Engineer: The target is a Mon2/Sec7/BIG1-like dimerisation and cyclophilin-binding domain-containing protein from Amygdaloideae: MACFAVSLVSVVTELLDNSKQDTVRILGCQTLTNFIYSQTDCTYTHTIESLVHKVCKLARQSGEDQQSLRASSLQCLSAMVVL

The starting design is a 92-residue minibinder: NNSAVLNEIANALVSVSKEMPDMLPESPEEAEKKFEEKIEELEKFVKEKLKEADKDDAKKLKKVLKILKAAKKSKDPWDMLSYVLRALVIVN

Modelled complex:
């Protein structure tokens, strides 16, 4: 197992928690989506599941200028459902 | 973040981070080489912005350079992406 996959989820968590820019939140969701689809086993399923609530919050953002954030968040949730 | 210099660096890190996953389906060797090229472009850009940075921003940019140097040594594309994202945390 590559120990750096845990580091990736950790840095994505910090991006989702700490960024004030939707561009960075979108990047976090896109990165997580790509990581989820790259997985061939369930080693990181529990770790990824801990982010579900955070991604759900982003999918619920209602700003007129937040359509891309909502879309990226929904794509990420869709990937999480496959897990 | 209020700093124009840090915002420019953050935008560059975001752009590279979006492009790097698209390279992963290729062979691991080709992905690693393309990532190294992108990281070298980032290093050049950060060094140029250091000339404009005040003392506080320069401290952050020096940390970013250290992270980007480590990323080039990792030789694993997911590790390289993780380092680029860690640099974004520093300047964001």
């Amino acid at each position: 197992m590559a120990c750096f996959a845990v580091s990736l989820v950790s840095v994505v968590t910090e991006l989702l928690d700490n960024s004030k820019q939707d561009t960075v939140r979108i990047l976090g969701c896109q990165t997580l989506t790509n990581f989820i689809y790259s997985q061939t086993d369930c080693t990181y399923t529990h770790t990824i599941e801990s982010l579900v609530h955070k991604v759900c919050k982003l999918a619920r953002q209602s700003g007129e200028d937040q359509q891309s954030l909502r879309a990226s968040s929904l794509q990420c949730l869709s990937a999480m459902v496959v897990l | 973040n209020n700093s124009a210099v840090l915002n420019e660096i953050a935008n560059a890190l975001v752009s590279v981070s979006k492009e790097m996953p698209d390279m992963l389906p290729e062979s691991p060797e080709e992905a690693e080489k393309k990532f190294e090229e992108k990281i070298e472009e980032l290093e050049k850009f950060v060094k140029e912005k250091l000339k404009e940075a005040d003392k506080d921003d320069a401290k952050k940019l020096k940390k970013v350079l250290k992270i980007l140097k480590a990323a080039k040594k990792s030789k694993d594309p997911w590790d390289m992406l993780s380092y680029v994202l860690r640099a974004l945390v520093i300047v964001n």

What does the site look like?

Analyst: It is mostly helical. The target offers hydrophobic Phe4, Leu8, Val11, Leu15, Val24, Leu27 and Phe35, alongside polar Glu14, Asn34 and a loop carrying Ser19 and Gln21. The binder meets it with helices 1 and 4 and its C-terminus. All structures and binding outcomes here are computed, not measured. Each step is compared with the baseline, the best design so far.

Engineer: Start with S17E+L85Y. Binder Ser17 rests on target Leu27, and Leu85 on target Val11, Leu15 and Leu27. Is the variant a stronger binder or a weaker one?

Analyst: A much weaker one, by prediction, with no reliable pose. Both replacements bring polar groups to a greasy surface, which may be costly, but their effects can't be separated.

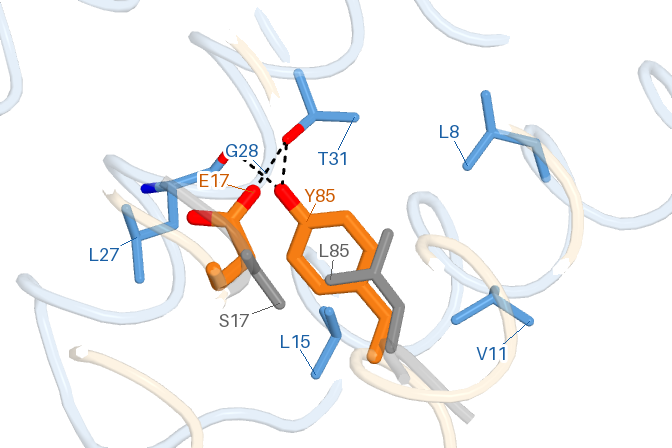
S17E+L85Y near target Val11, Leu15 and Leu27, with old side chains gray, new ones orange and target residues blue. In every panel, a dashed line is a polar contact in that particular model; only those that persist from model to model count as bonds in the text.

Engineer: I'm worried that L85F, alone on that same hydrophobic patch, might wreck binding. Should I be?

Analyst: Yes, binding is predicted to worsen sharply, and the binder finds no convincing placement. Phenylalanine is nonpolar too, so I suspect the size or shape of its ring.

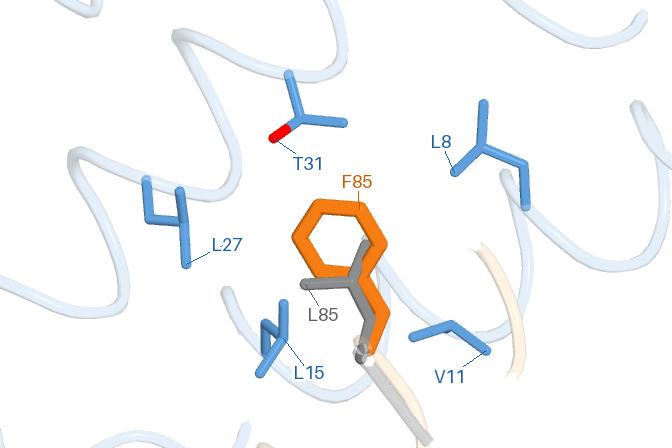
L85F beside target Leu8, Val11, Leu15, Leu27 and Thr31.

Engineer: Binder Arg86 lies against target Val11 and forms a salt bridge with Glu14. Is R86I a gain or a loss?

Analyst: Seemingly a large loss, with the modelled complex left uncertain. Isoleucine cannot pair with Glu14, whereas arginine offers both a hydrocarbon stem for packing and a charged tip.

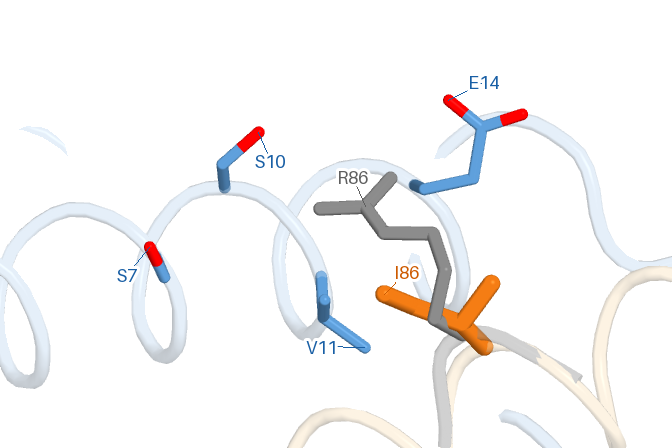
R86I with target Ser7, Ser10, Val11 and Glu14.

Engineer: Back to binder Leu85, against target Val11, Leu15 and Leu27. Does L85I weaken the interaction?

Analyst: Yes, the predicted interaction weakens greatly, and no dependable pose emerges. Isoleucine matches leucine in size but branches nearer the backbone, which suggests that shape matters here.

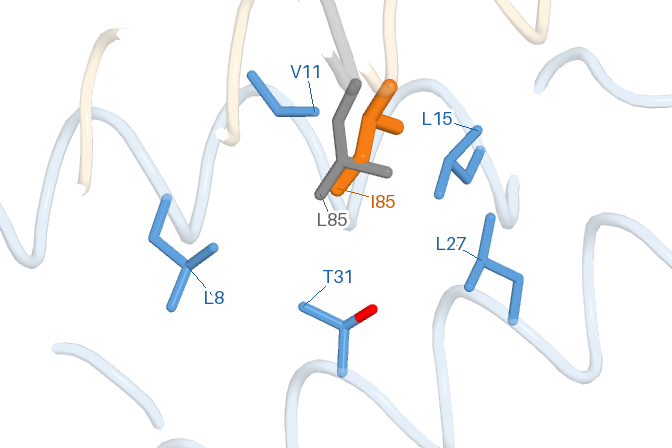
L85I among target Leu8, Val11, Leu15, Leu27 and Thr31.

Engineer: Binder Asp79 contacts target Phe4, while Leu81 only grazes Thr31. Could D79V+L81A weaken the interaction?

Analyst: Yes, it likely weakens it a great deal. The pose is too uncertain to read contacts from. Valine may suit the helix poorly, or alanine may remove support within the binder.

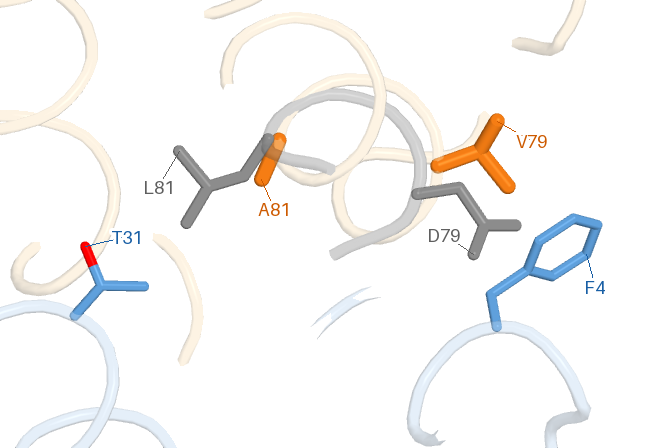
D79V+L81A laid onto the earlier design's pose, with target Phe4 and Thr31.

Engineer: Is D79L+L85V an upgrade? It replaces the binder's aspartate on target Phe4 and its leucine on Val11, Leu15 and Leu27.

Analyst: No, a steep predicted downgrade, again without a trustworthy pose. A valine too short for the patch would fit the earlier results at 85, though D79L may contribute.

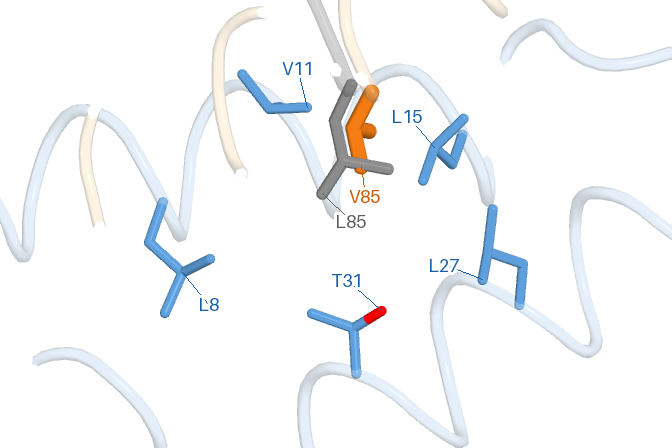
L85V near target Leu8, Val11, Leu15, Leu27 and Thr31.

Engineer: Binder Val89 sits against target Glu14 and Leu15. Which better describes V89F, stronger or weaker?

Analyst: Far weaker in the prediction, with no settled binding position. The ring may need more room than this spot allows.

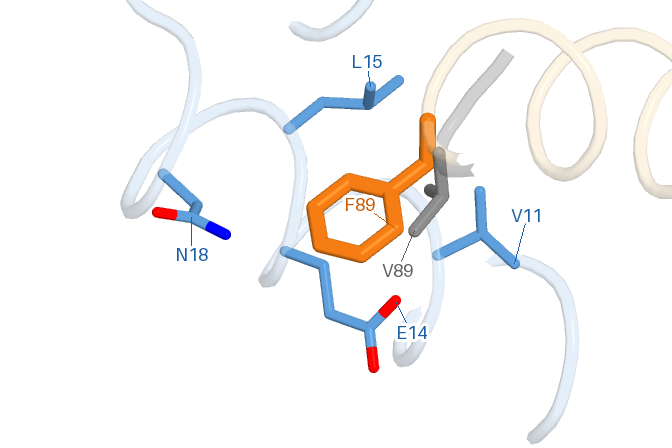
V89F beside target Val11, Glu14, Leu15 and Asn18.

Engineer: The binder's terminal Asn92 touches target Ser19 and hydrogen-bonds to it. Should I worry about N92D?

Analyst: No, it is predicted to enhance binding greatly, and it becomes the baseline. Asp92 keeps the Ser19 contacts and adds a hydrogen bond to target Gln21. Elsewhere, binder Asp76 now meets target Phe4. A carboxylate is a strong hydrogen-bond acceptor, which plausibly suits this loop's donors.

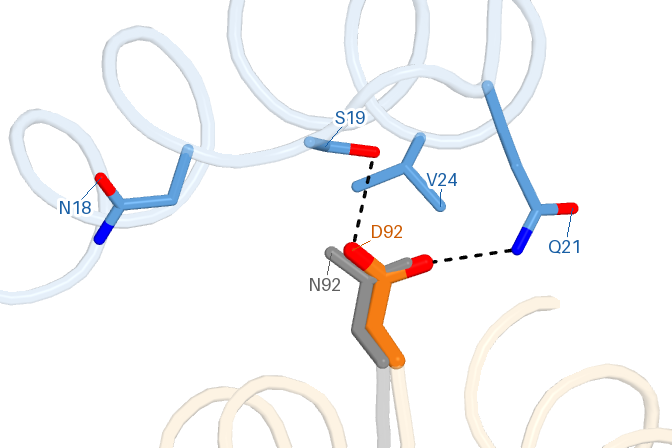
N92D with target Asn18, Ser19, Gln21 and Val24.

Engineer: On this baseline, binder Ser82 touches target Leu8, and Arg86 hydrogen-bonds to Ser10 besides engaging Val11 and Glu14. Do you see S82N+R86L as a gain or a loss?

Analyst: A heavy loss, as modelled. Asn82 keeps Leu8 and hydrogen-bonds to target Ser7, but Leu86 merely brushes Val11, with the salt bridge and Ser10 bond gone. Binder Asp76 also leaves Phe4, and Leu85 leaves Val11. Losing arginine is a plausible cause, given R86I, but S82N may share the blame.

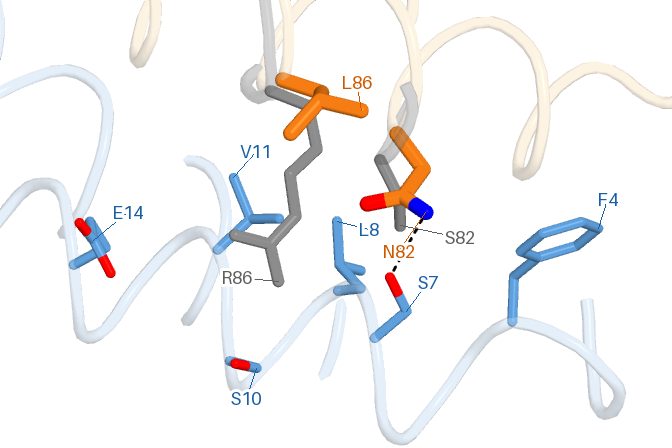
S82N+R86L with target Phe4, Ser7, Leu8, Ser10, Val11 and Glu14.

Engineer: With Asp92 in place, binder Leu85 still covers target Val11, Leu15 and Leu27. Does L85Y alone weaken the interaction?

Analyst: Yes, severely in the prediction, leaving no credible pose. Tyrosine is therefore unfavorable even without S17E, probably because it fits this patch poorly.

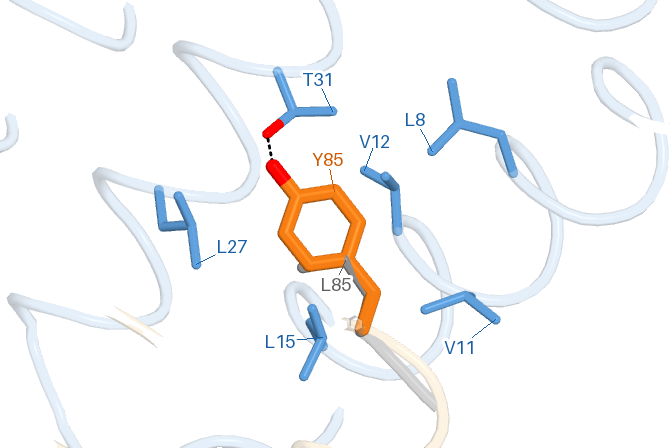
L85Y among target Leu8, Val11, Val12, Leu15, Leu27 and Thr31.

Engineer: Binder Asp92 hydrogen-bonds to target Ser19 and Gln21. Could D92Q weaken binding?

Analyst: Yes, it is expected to weaken it considerably. Gln92 loses those bonds and only skims target Ser19 and Val24. Since asparagine also trails aspartate, the loop seems to prefer a short, negatively charged partner.

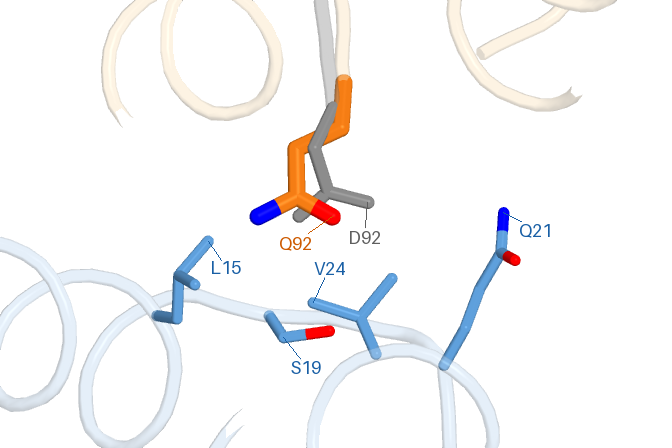
D92Q near target Leu15, Ser19, Gln21 and Val24.

Engineer: Binder Pro21 rests on target Asn34, while Pro25 has no lasting target contact. Is P21S+P25A an upgrade?

Analyst: Yes, a predicted upgrade, and both replacements join the baseline. Ser21 hydrogen-bonds to Asn34, including through the backbone, and Ala25 now nestles against Asn34. Removing prolines frees backbone NH groups and may let helix 1 settle against the target. Neither replacement can take the credit alone.

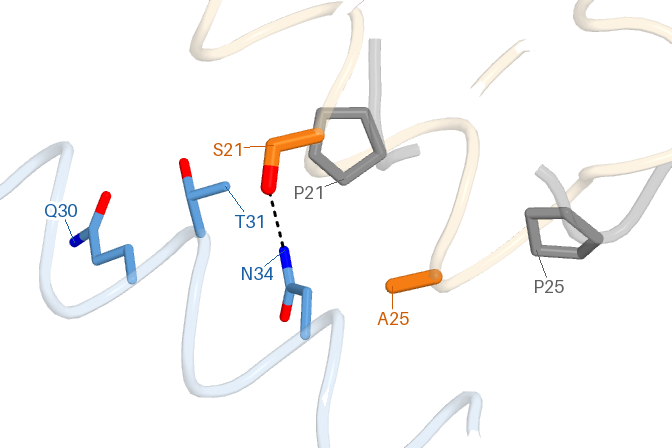
P21S+P25A beside target Gln30, Thr31 and Asn34.

Engineer: Binder Val14 contacts target Leu27, and Leu88 contacts Leu15 and Val24. Does V14A+L88M make a stronger binder or a weaker one?

Analyst: A weaker one, as computed. Ala14 hardly reaches Leu27, Met88 keeps Leu15 but loses Val24, and binder Trp78 slips off target Asn34. Thinner hydrophobic packing is the likely reason, from either replacement or both.

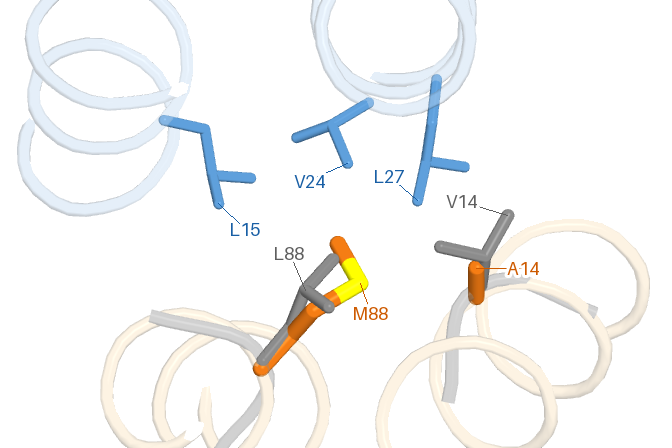
V14A+L88M with target Leu15, Val24 and Leu27.

Engineer: Binder Asp79 still leans on target Phe4. Might D79M wreck binding?

Analyst: No, it seems to leave predicted binding about the same, so the baseline keeps aspartate. Met79 touches Phe4 and also target Ser7, without evident benefit. The negative charge appears dispensable here.

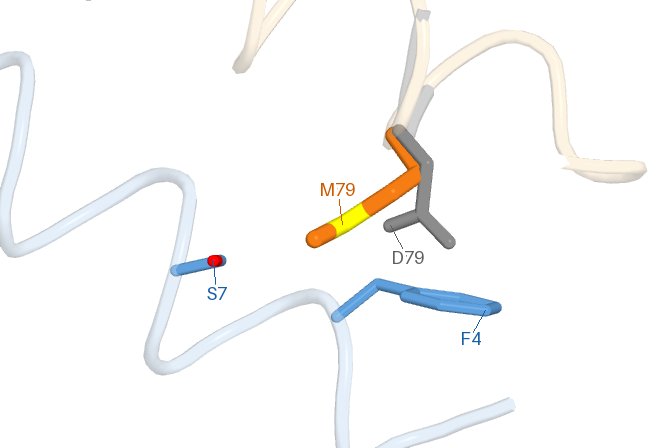
D79M next to target Phe4 and Ser7.

Engineer: S82D+L85F replaces the binder's serine on target Leu8 and its leucine on Val11, Leu15 and Leu27. Gain or loss?

Analyst: A large predicted loss. Asp82 trades Leu8 for Phe4 and a hydrogen bond to Ser7. Phe85 keeps leucine's partners and adds target Leu8 and Thr31. Binder Ser21 also bonds to Thr31, and Val89 touches Glu14. These richer contacts don't explain the result. L85F already fares badly alone, and a charge near Leu8 may add a penalty.

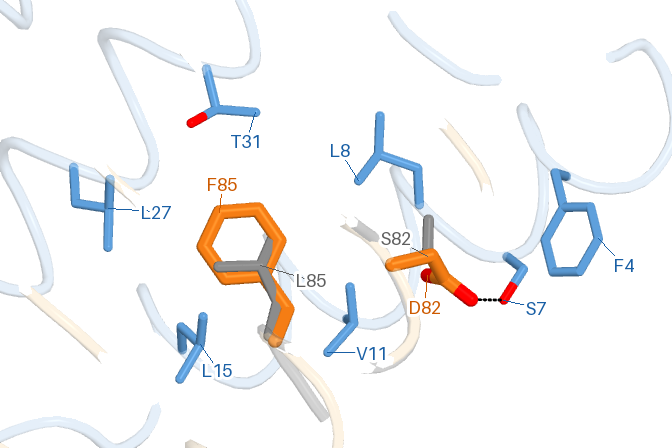
S82D+L85F with target Phe4, Ser7, Leu8, Val11, Leu15, Leu27 and Thr31.

Engineer: Binder Trp78 spans target Phe4, Leu8, Asn34 and Phe35. Does W78F weaken the interaction?

Analyst: Yes, the modelled interaction is far weaker. Phe78 keeps Phe4 and Phe35 and picks up target Met1, but loses Leu8 and Asn34. A hydrogen bond from binder Arg86 to target Ser10 doesn't compensate. The smaller ring probably cannot bridge the surface that tryptophan covers.

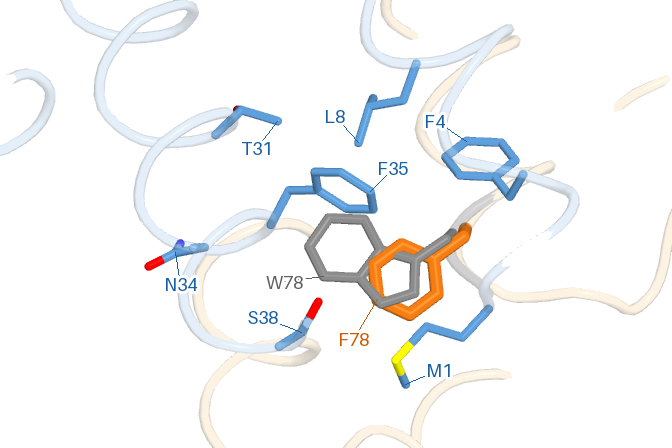
W78F near target Met1, Phe4, Leu8, Thr31, Asn34, Phe35 and Ser38.

Engineer: Which design is best overall?

Analyst: The one carrying P21S+P25A+N92D, predicted to bind far better than the start, with a confidently modelled interface: NNSAVLNEIANALVSVSKEMSDMLAESPEEAEKKFEEKIEELEKFVKEKLKEADKDDAKKLKKVLKILKAAKKSKDPWDMLSYVLRALVIVD

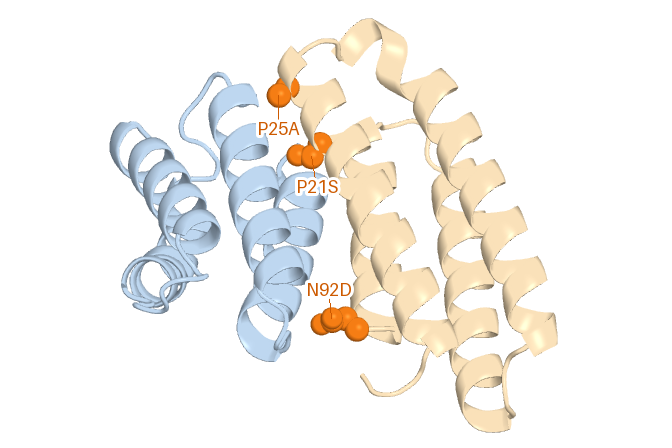
The final complex, with the target pale blue, the binder pale orange and side chains that differ from the start as orange spheres.

Engineer: So what does this target want from a binder?

Analyst: The predictions favor a closely fitted hydrophobic face on helix 4. That means tryptophan at binder position 78 across target Phe4, Leu8, Asn34 and Phe35, leucine at 85 on Val11, Leu15 and Leu27, and a compact valine at 89 on Leu15. Binder Val14, Ser82 and Leu88 look worth keeping, though they are replaced only in pairs, while position 79 accepts aspartate or methionine.

Around that face, they favor well-matched polar partners: arginine at 86 for target Glu14, aspartate at 92 for Ser19 and Gln21, and serine at 21 together with alanine at 25, in place of prolines, for Asn34. They disfavor aromatic rings at 85 or 89, beta-branching at 85, a smaller ring at 78, a purely hydrophobic side chain at 86 and an amide at 92. Extra contacts alone do not assure better predicted binding.